The target is a flavin reductase from Micromonosporaceae, possibly just one domain of it: MSLHVPTRPSWACAGCGHAWPCSDSRQQLTIEYADARVSLSIYLATNMVEAMTDLPAGHGGDLRWRFLGWL

The starting binder is an antibody Fv: VH: EVQLVESGGGLVQPGRSLTLSCGASGFTFSDDIMHWVRQAPGKGLEWVSGISGNGIFAGYADSVKGRFIISRDNAKNSLYLHMRSLTAEDTALYYCAKDYGDGKTKTGALEYWGQGTLVTVSS VL: QSVLTQPPSVSAAPGQKVAISCSGSTSNFGTYYISWYQQFPGTAPKLLLYDNKKRPSGIPDRFSGSKSGTSATLGITGLQTGDEAVYFCSTENYEYPRLLFGGGTKLTVL

The predicted pose of the binder on its target:
């Protein structure tokens, strides 16, 4: 399936199994949020905060890079 | 034509600091994720650091975290690596590299590379 | 250990084919995107493949990639003497995005 959304608690992509945001989800989100950069940033930051509760402690800086650094 | 030109390498003593520069042309620099990758003589490639297009988010290899700072000046189309507390293990050719595409949808695939600048840390 | 393992060398004759393997040390290897780079002596690496098997513009289709559970493979067919180089695999660590490179595989075309 082509639905590229995160699964919890692993944060792997439901569609392809790669770590979310996966390559396909980044492309789809960029298109979907064209000219809506603030909204995309809020969406990704919300997911990052959720991921902080699921993923190992002590990697917070890496999560900012993972979720927001590709923008 | 995309060009990445590194500079600022040289011979330095352990414990000293050095700043590397990378001048970029041929693409919209401010959109693109940029990286530093190093290669010790006769060895493989080691990712050092990456920085988002707007400069707000950065990633670092564990071996350099706390000692190196990546930065960019988008008005000058320039990428920097500020290296402090250098050791012999930092001796390498340092490459500036551009992430694949226009920098909006991918990370981790390094599309364009400079030719590198050599840093030698020796007493 | 969080490393990508490649054979140190492979060889084949001109016109033949070769496969270069890249394996991860973690059970999560299947979630990794793999890139491949070619490096000639004295030059910077060049991107050959990204997203496991996609070719950038200008890379001929005799370079191919595949990935299964615990490993990825770079395939090169129709070997030419000009293919003699070091080939690196690379991945982003999916949980904590940092780039990792394999140790490199030296291809000799005999």
């Amino acid at each position: 399936m082509s639905l590229h959304v995160p699964t919890r608690p692993s944060w792997a992509c439901a569609g392809c199994g790669h770590a979310w945001p996966c390559s396909d989800s980044r492309q789809q989100l960029t298109i979907e949020y064209a000219d809506a950069r603030v909204s995309l940033s809020i969406y990704l930051a919300t997911n990052m905060v959720e991921a902080m509760t699921d993923l190992p402690a002590g990697h917070g800086g890496d999560l900012r890079w993972r979720f927001l650094g590709w923008l | 034509e995309v060009q990445l030109v590194e500079s600022g390498g040289g011979l330095v003593q352990p414990g000293r600091s050095l700043t590397l520069s990378c001048g970029a042309s041929g693409f919209t620099f401010s959109d693109d994720i940029m990286h530093w990758v190093r290669q010790a003589p006769g060895k493989g490639l080691e990712w050092v650091s990456g920085i988002s297009g707007n400069g707000i988010f950065a990633g670092y290899a564990d071996s350099v975290k706390g000692r190196f700072i990546i930065s960019r000046d988008n008005a000058k189309n320039s990428l920097y690596l500020h290296m402090r507390s250098l050791t012999a293990e930092d001796t390498a050719l340092y490459y500036c590299a551009k992430d694949y595409g226009d920098g909006k949808t991918k990370t981790g695939a390094l599309e364009y590379w400079g030719q590198g600048t050599l840093v030698t840390v020796s007493s | 250990q969080s490393v990508l393992t490649q054979p140190p060398s492979v060889s084949a004759a001109p016109g033949q084919k070769v496969a270069i393997s890249c394996s991860g040390s973690t059970s999560n290897f299947g979630t990794y995107y793999i890139s491949w780079y070619q490096q000639f002596p004295g030059t910077a690496p060049k991107l050959l493949l990204y997203d496991n098997k996609k070719r950038p513009s200008g890379i001929p289709d005799r370079f191919s990639g595949s990935k299964s559970g615990t490993s990825a493979t770079l395939g090169i067919t129709g070997l030419q003497t000009g293919d003699e180089a070091v080939y690196f695999c690379s991945t982003e660590n999916y949980e904590y995005p940092r780039l990792l490179f394999g140790g490199g595989t030296k291809l000799t075309v005999l």

The site combines helical residues (S23, R26, Q27, T30, L63–R66, L68) with loops (G17–A19, L55–H59, G61, D62, G69–L71). Binder residues are marked heavy or light and numbered sequentially along each chain; unmarked residues belong to the target. All structures and outcomes here are computed, not measured. Each variant is compared with the parent sequence, the best design up to that point.

## Variant 1

Problem: What does heavy K106R/light R98N do?

Solution: It is predicted to be neutral. In CDR-H3, heavy R106 reaches W65 and W70 and hydrogen-bonds through its backbone to R26, but brings like charges together. In CDR-L3, light N98 trades a salt bridge with D62 for packing on W65. Gains and losses may cancel, and the parent stays.

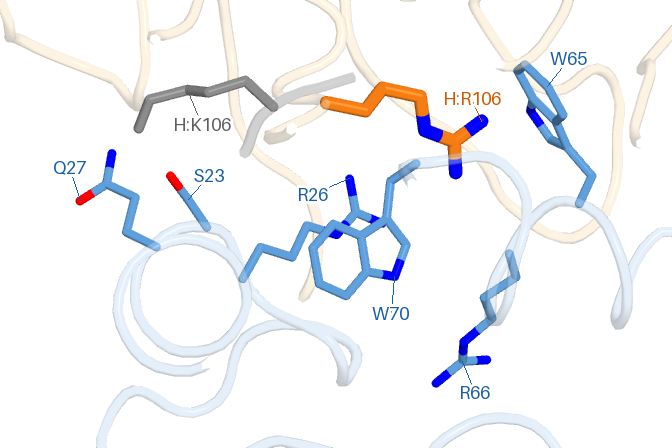
Heavy K106R near R26, W65 and W70, with the old side chain gray, the new orange and target residues blue. Only one of the repeated predictions is pictured each time, with dashes for its possible hydrogen bonds; only those that persist from model to model count as bonds in the text.

## Variant 2

Problem: How does heavy I33Q/light R98L fare?

Solution: Computed binding goes up, and both mutations are carried forward. Heavy Q33, in CDR-H1, keeps isoleucine's contact with W65 and exchanges W70 packing for a hydrogen bond to the G69 backbone. Light L98 gives up the D62 salt bridge to lie against W65, suggesting that this charge pair is dispensable.

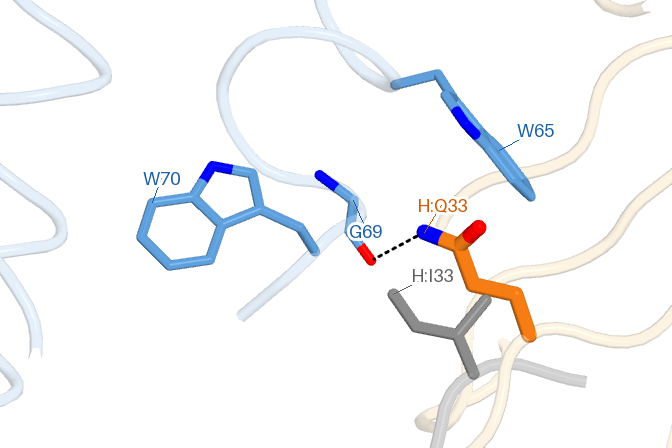
Heavy I33Q with W65, G69 and W70.

## Variant 3

Problem: What follows from light Y94D/P97S, both in CDR-L3?

Solution: The variant ranks lower. Light Y94 packs on A19 and R66, whereas aspartate offers only a backbone hydrogen bond to R66. Light S97 adds R66 packing, but light N52 loses its hydrogen bond to H18. The cost may lie in a looser hold on the H18–A19 loop.

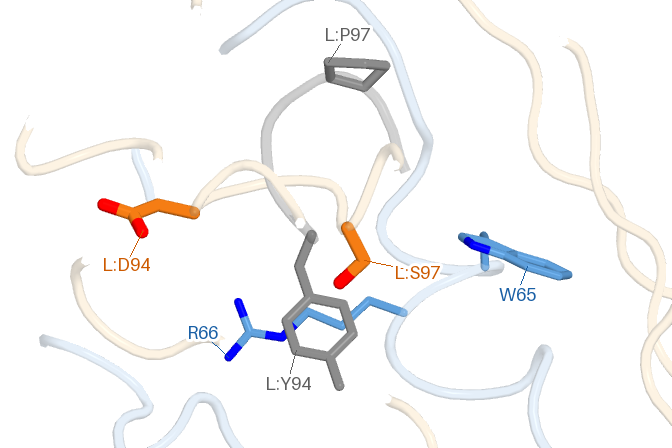
Light Y94D/P97S with W65 and R66, the old binder laid onto the new pose.

## Variant 4

Problem: What is the effect of heavy G53R/light T31N?

Solution: The predicted effect is negative. Heavy R53, in CDR-H2, reaches L71 but approaches the like-charged R37. Light N31, in CDR-L1, keeps the backbone pairing with A19 while losing threonine's packing on H18 and A19. Hydrogen bonds from light Y33 to S23 and light N52 to H18 also go, perhaps outweighing a new salt bridge between light E95 and R66.

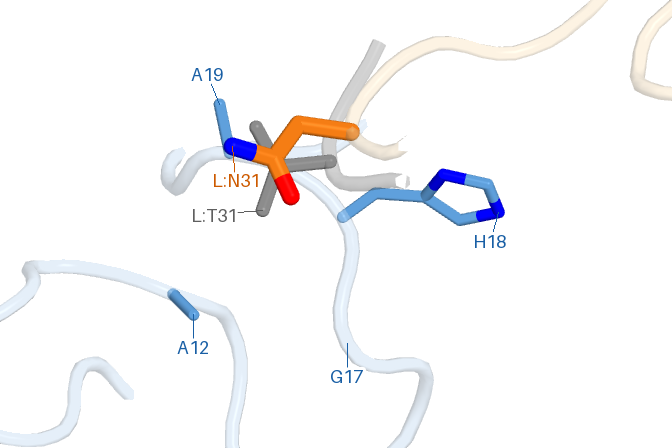
Light T31N beside G17, H18 and A19.

## Variant 5

Problem: What happens with heavy F57Y/light Y33F?

Solution: Computed binding goes down. In the parent, heavy F57 rests on R64, L68 and G69, while light Y33 stacks against H18 and hydrogen-bonds to the S23 backbone. One ring gains a hydroxyl and the other loses one, but the variant cannot be placed reliably, so the cause stays open.

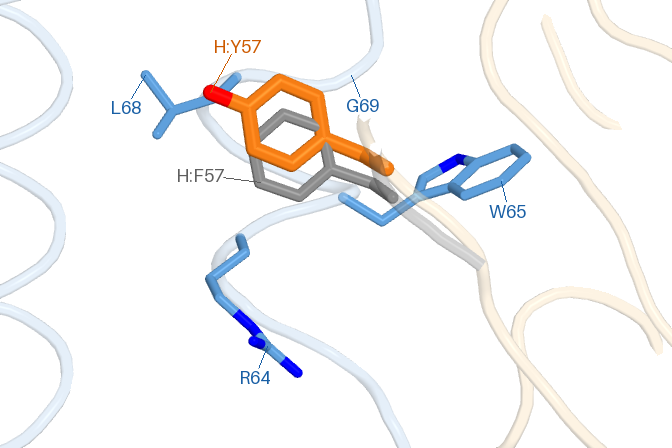
Heavy F57Y with R64, W65, L68 and G69.

## Variant 6

Problem: Where does heavy T107W/light Y33T rank?

Solution: It ranks lower. Heavy W107 extends from CDR-H3 onto C22 and R26, which threonine hardly reaches. Light T33 still touches H18 but loses the S23 hydrogen bond. The added bulk apparently fails to compensate for the missing tyrosine.

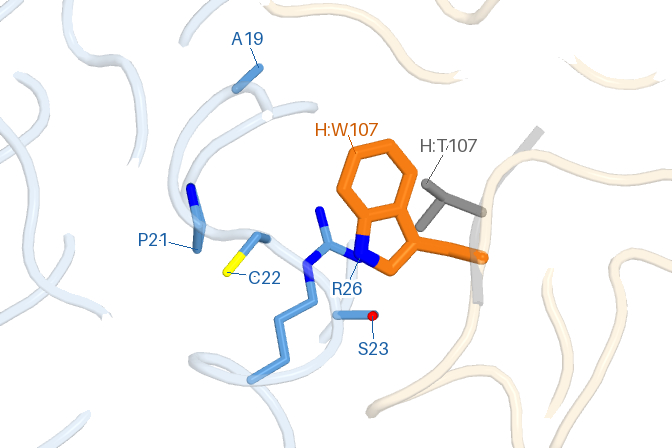
Heavy T107W near C22, S23 and R26.

## Variant 7

Problem: Does heavy T105Q/light T31V change the prediction?

Solution: The ranking is about the same, so the parent stays. Heavy Q105 retains R26 packing but loses contact with S23 and Q27, while light D51 gains a hydrogen bond to S23. Light V31, shaped much like threonine, preserves the H18 and A19 contacts, so shape may matter more there than the hydroxyl.

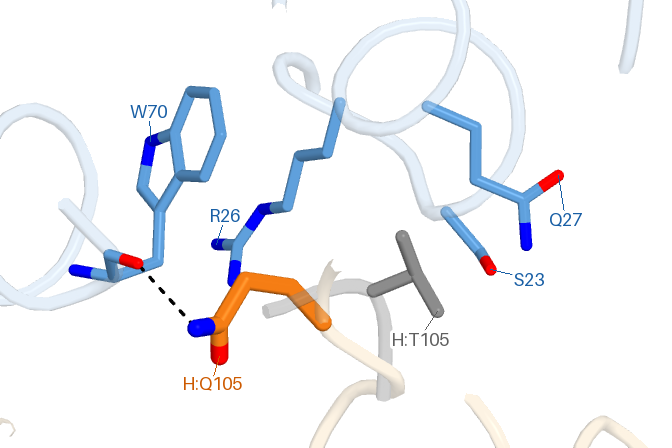
Heavy T105Q with S23, R26 and Q27.

## Variant 8

Problem: How does heavy I51L/light E92R compare?

Solution: The pair is computed to be unfavorable. Both positions only graze W65, before and after, and heavy K106 gains packing on W70. These contacts do not explain the decline.

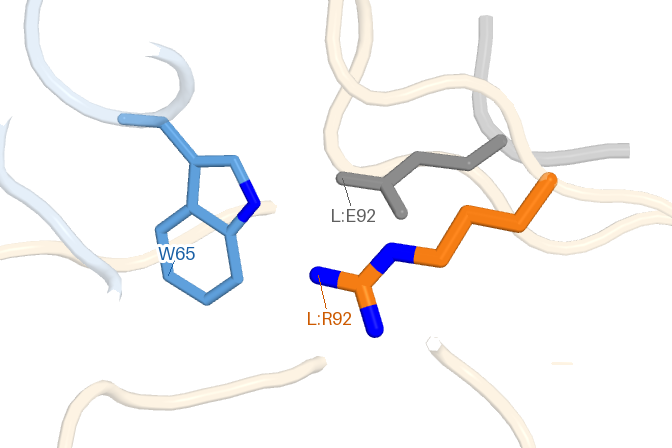
Light E92R near W65.

## Variant 9

Problem: What comes of heavy G53R/light E95I/light P97S?

Solution: The variant ranks higher and becomes the parent. The pose shifts, with heavy R53 lying on L71 and heavy F57 leaving R64 and G69. Light I95 replaces a weakly engaged glutamate, packing on L55 and forming a backbone hydrogen bond to R66. Light S97 packs on R66 and hydrogen-bonds through its backbone to W65, using a stretch of chain that proline would constrain.

Heavy G53R and light P97S each appeared in a lower-ranked variant, so their value may depend on the new hydrophobic contact, although no mutation is isolated.

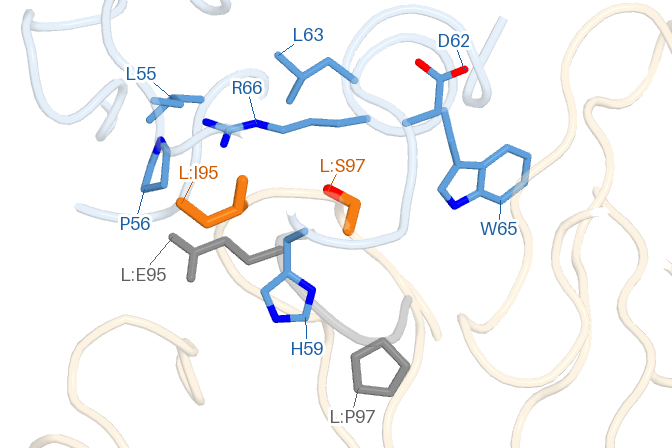
Light E95I/P97S with L55, W65 and R66.

## Variant 10

Problem: What does heavy S52R/F57I do in CDR-H2?

Solution: Computed binding goes down sharply. Heavy S52 normally sits against G69 and heavy F57 against L68, but the variant has no dependable pose. Arginine may crowd the close approach to G69, or isoleucine may cover L68 poorly.

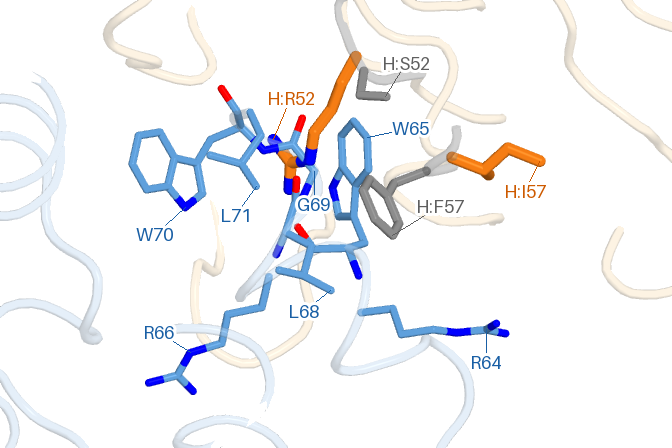
Heavy S52R/F57I near L68 and G69, the variant laid onto the earlier design's pose.

## Variant 11

Problem: How does heavy T105D/light Y94D fare?

Solution: It is predicted to be beneficial, and both mutations are kept. Heavy D105 replaces a backbone hydrogen bond to S23 with a bond to Q27, and its charge plausibly suits the nearby R26. Light D94 gives up S10, A12 and A19 but retains the backbone bond to R66. Since light Y94D also appears in lower-ranked variant 3, either its partner or the shifted pose may make the difference.

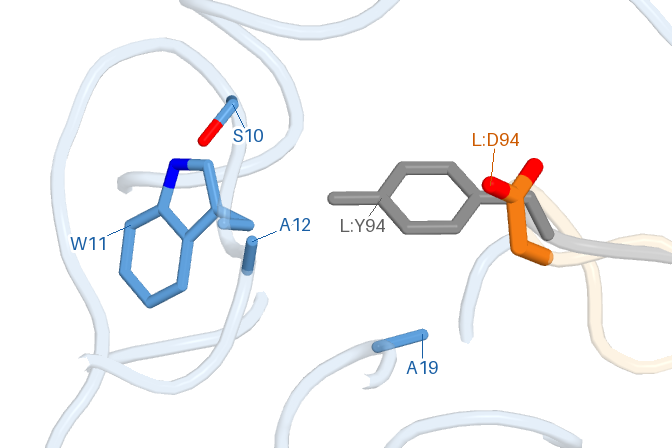
Light Y94D near S10, A12 and A19.

## Variant 12

Problem: What follows from light Y33F/Y96I?

Solution: The predicted effect is strongly negative. Light Y96, in CDR-L3, lies along G58, H59 and G61–L63 and hydrogen-bonds to the P56 and G58 backbones. Isoleucine, shorter and without a hydroxyl, keeps only D62. Light F33 also loses steady contact with H18, so both changes may contribute.

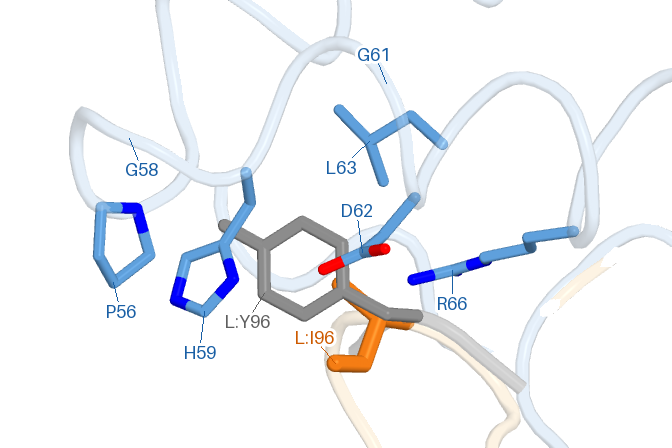
Light Y96I with P56, G58, H59 and D62.

## Variant 13

Problem: Where does heavy R53H/light Y33N rank?

Solution: It ranks far lower. Heavy H53 avoids the like charge of R37 and still contacts L71, though without the backbone-to-backbone bond. Light N33 packs on H18 and hydrogen-bonds to it. These local changes hardly explain so large a drop, but lost contacts from light Y96 to G58 and heavy D62 to H59 suggest a wider loosening.

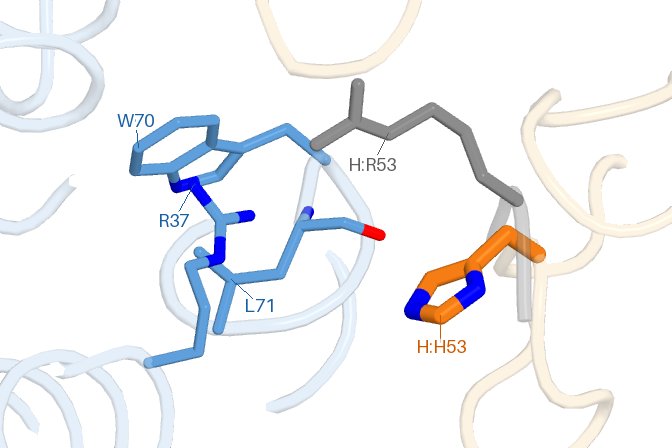
Heavy R53H with R37 and L71.

## Variant 14

Problem: What is the effect of heavy S52F/light Y96D?

Solution: This pair is computed to be highly unfavorable. No reliable pose emerges, leaving only inference. Phenylalanine may be too large beside G69, while aspartate removes the ring that spans the G58–L63 stretch and could repel D62.

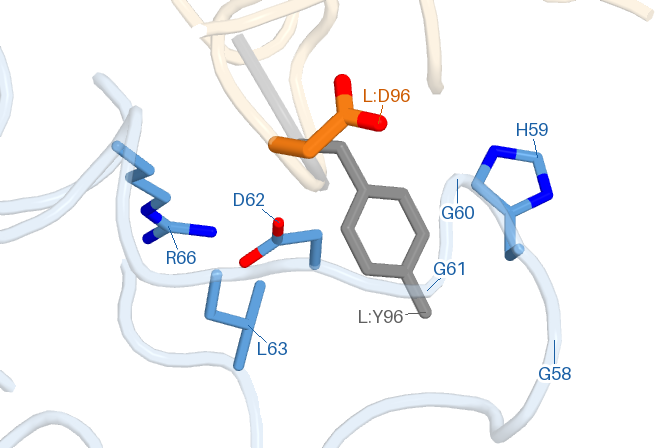
Light Y96D near G58, H59, D62 and L63.

## Variant 15

Problem: What happens with heavy K104P/light Y32S?

Solution: Computed binding goes up, and this becomes the parent sequence. Heavy K104 packs only on T30, whereas proline also meets R26 and W70. Its compact ring may steady CDR-H3 while removing a positive charge near R26. Light Y32 only brushes H18, so serine probably sacrifices little. Heavy Q33 also gains packing on W65, and heavy F57 on L71.

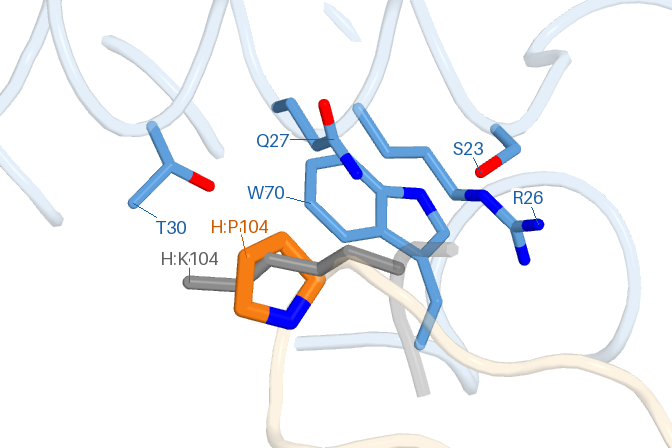
Heavy K104P with R26, T30 and W70.

## Variant 16

Problem: How does light Y33V/Y96G compare?

Solution: It is predicted to be strongly deleterious. Light V33 touches H18 but cannot hydrogen-bond to it as tyrosine does. Light G96 has no side chain to fill the loop, and the P56 and G58 hydrogen bonds vanish. Heavy Q33 and heavy H35 also leave W65, suggesting that the disruption spreads.

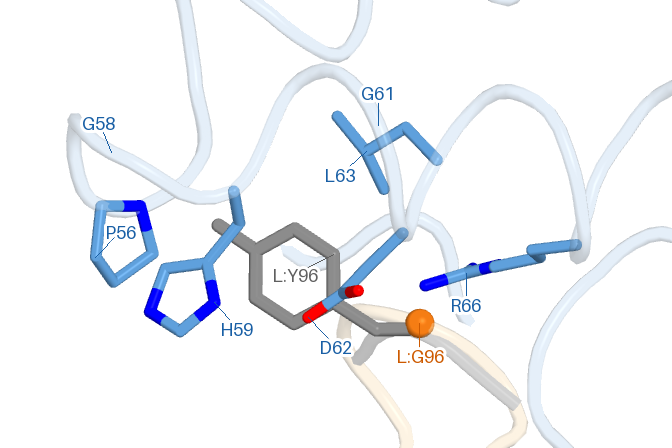
Light Y96G with P56, G58, H59 and D62.

## Variant 17

Problem: What comes of heavy G50D/light S97D?

Solution: The variant ranks far lower. In the parent, heavy G50 of CDR-H2 just reaches W65, and light S97 engages W65 and R66. The variant's placement is uncertain, but burying carboxylates beside the tryptophan could be costly.

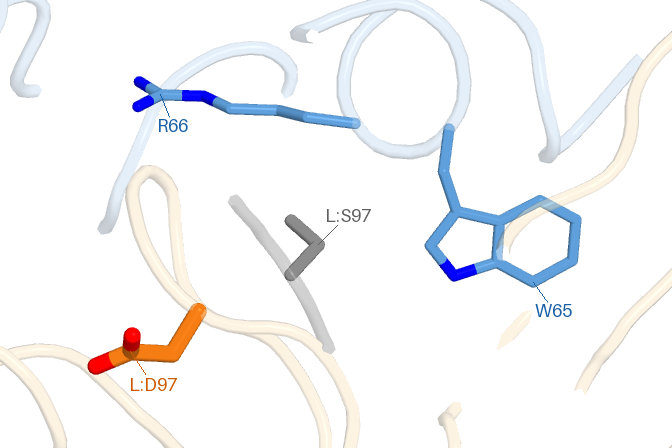
Light S97D with W65 and R66, the variant laid onto the earlier design's pose.

## Variant 18

Problem: What does heavy G50E/G103V do?

Solution: Computed binding goes down steeply. Heavy E50 packs on W65 and hydrogen-bonds to it, yet heavy H35 loses W65, and heavy F57 loses L71, as does the backbone bond from heavy R53. Heavy V103, like glycine, only skims W70. The glutamate may take up needed room, though valine could also strain CDR-H3.

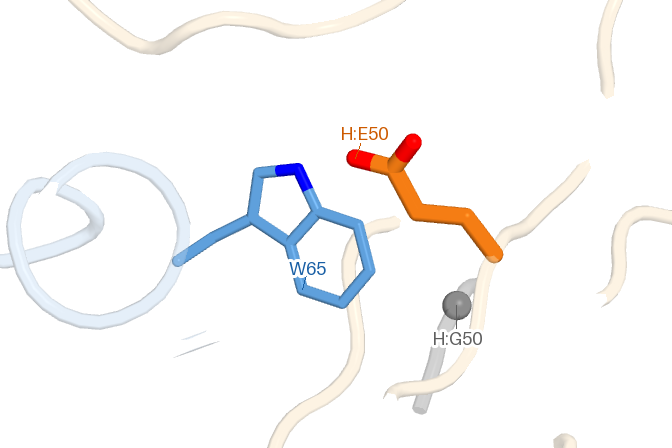
Heavy G50E beside W65.

## The resulting design

Variant 15 is the overall best, ranking far higher than the start with a confidently predicted interface. It carries heavy I33Q/G53R/K104P/T105D and light Y32S/Y94D/E95I/P97S/R98L.

Its sequence is: VH: EVQLVESGGGLVQPGRSLTLSCGASGFTFSDDQMHWVRQAPGKGLEWVSGISRNGIFAGYADSVKGRFIISRDNAKNSLYLHMRSLTAEDTALYYCAKDYGDGPDKTGALEYWGQGTLVTVSS VL: QSVLTQPPSVSAAPGQKVAISCSGSTSNFGTSYISWYQQFPGTAPKLLLYDNKKRPSGIPDRFSGSKSGTSATLGITGLQTGDEAVYFCSTENDIYSLLLFGGGTKLTVL

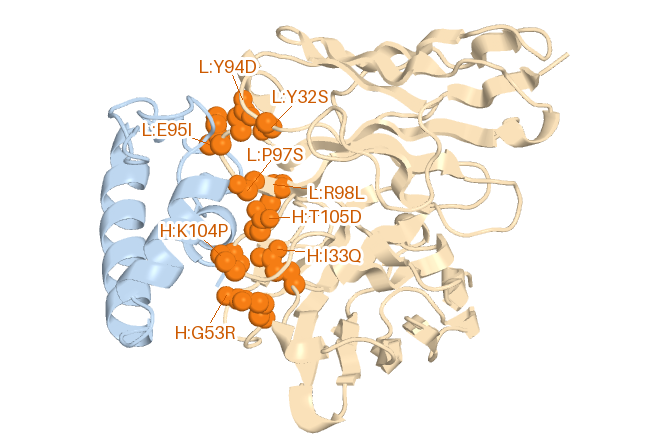
The final complex, with the target pale blue, the binder pale orange and side chains that differ from the start as orange spheres.

## What this target wants

The predictions favor surrounding W65 with heavy Q33, H35 and W47, with glycine leaving room at heavy 50. The G69–L71 tail and L68 are served by a small serine at heavy 52, phenylalanine at heavy 57 and arginine at heavy 53. Against the S23–T30 helix, the favored pair is compact heavy P104 and hydrogen-bonding heavy D105.

On the light chain, the predictions favor tyrosine at 96 for the P56–L63 stretch and at 33 for H18. A hydrophobic residue at light 95 covers L55, while the backbones of light D94, I95 and S97 hold W65 and R66. Leucine suffices at light 98.

Changes to avoid are replacing either tyrosine, adding bulk at heavy 52, and placing acids at heavy 50 or light 97. Every such variant ranks lower, though each includes another mutation, so these preferences remain inferences.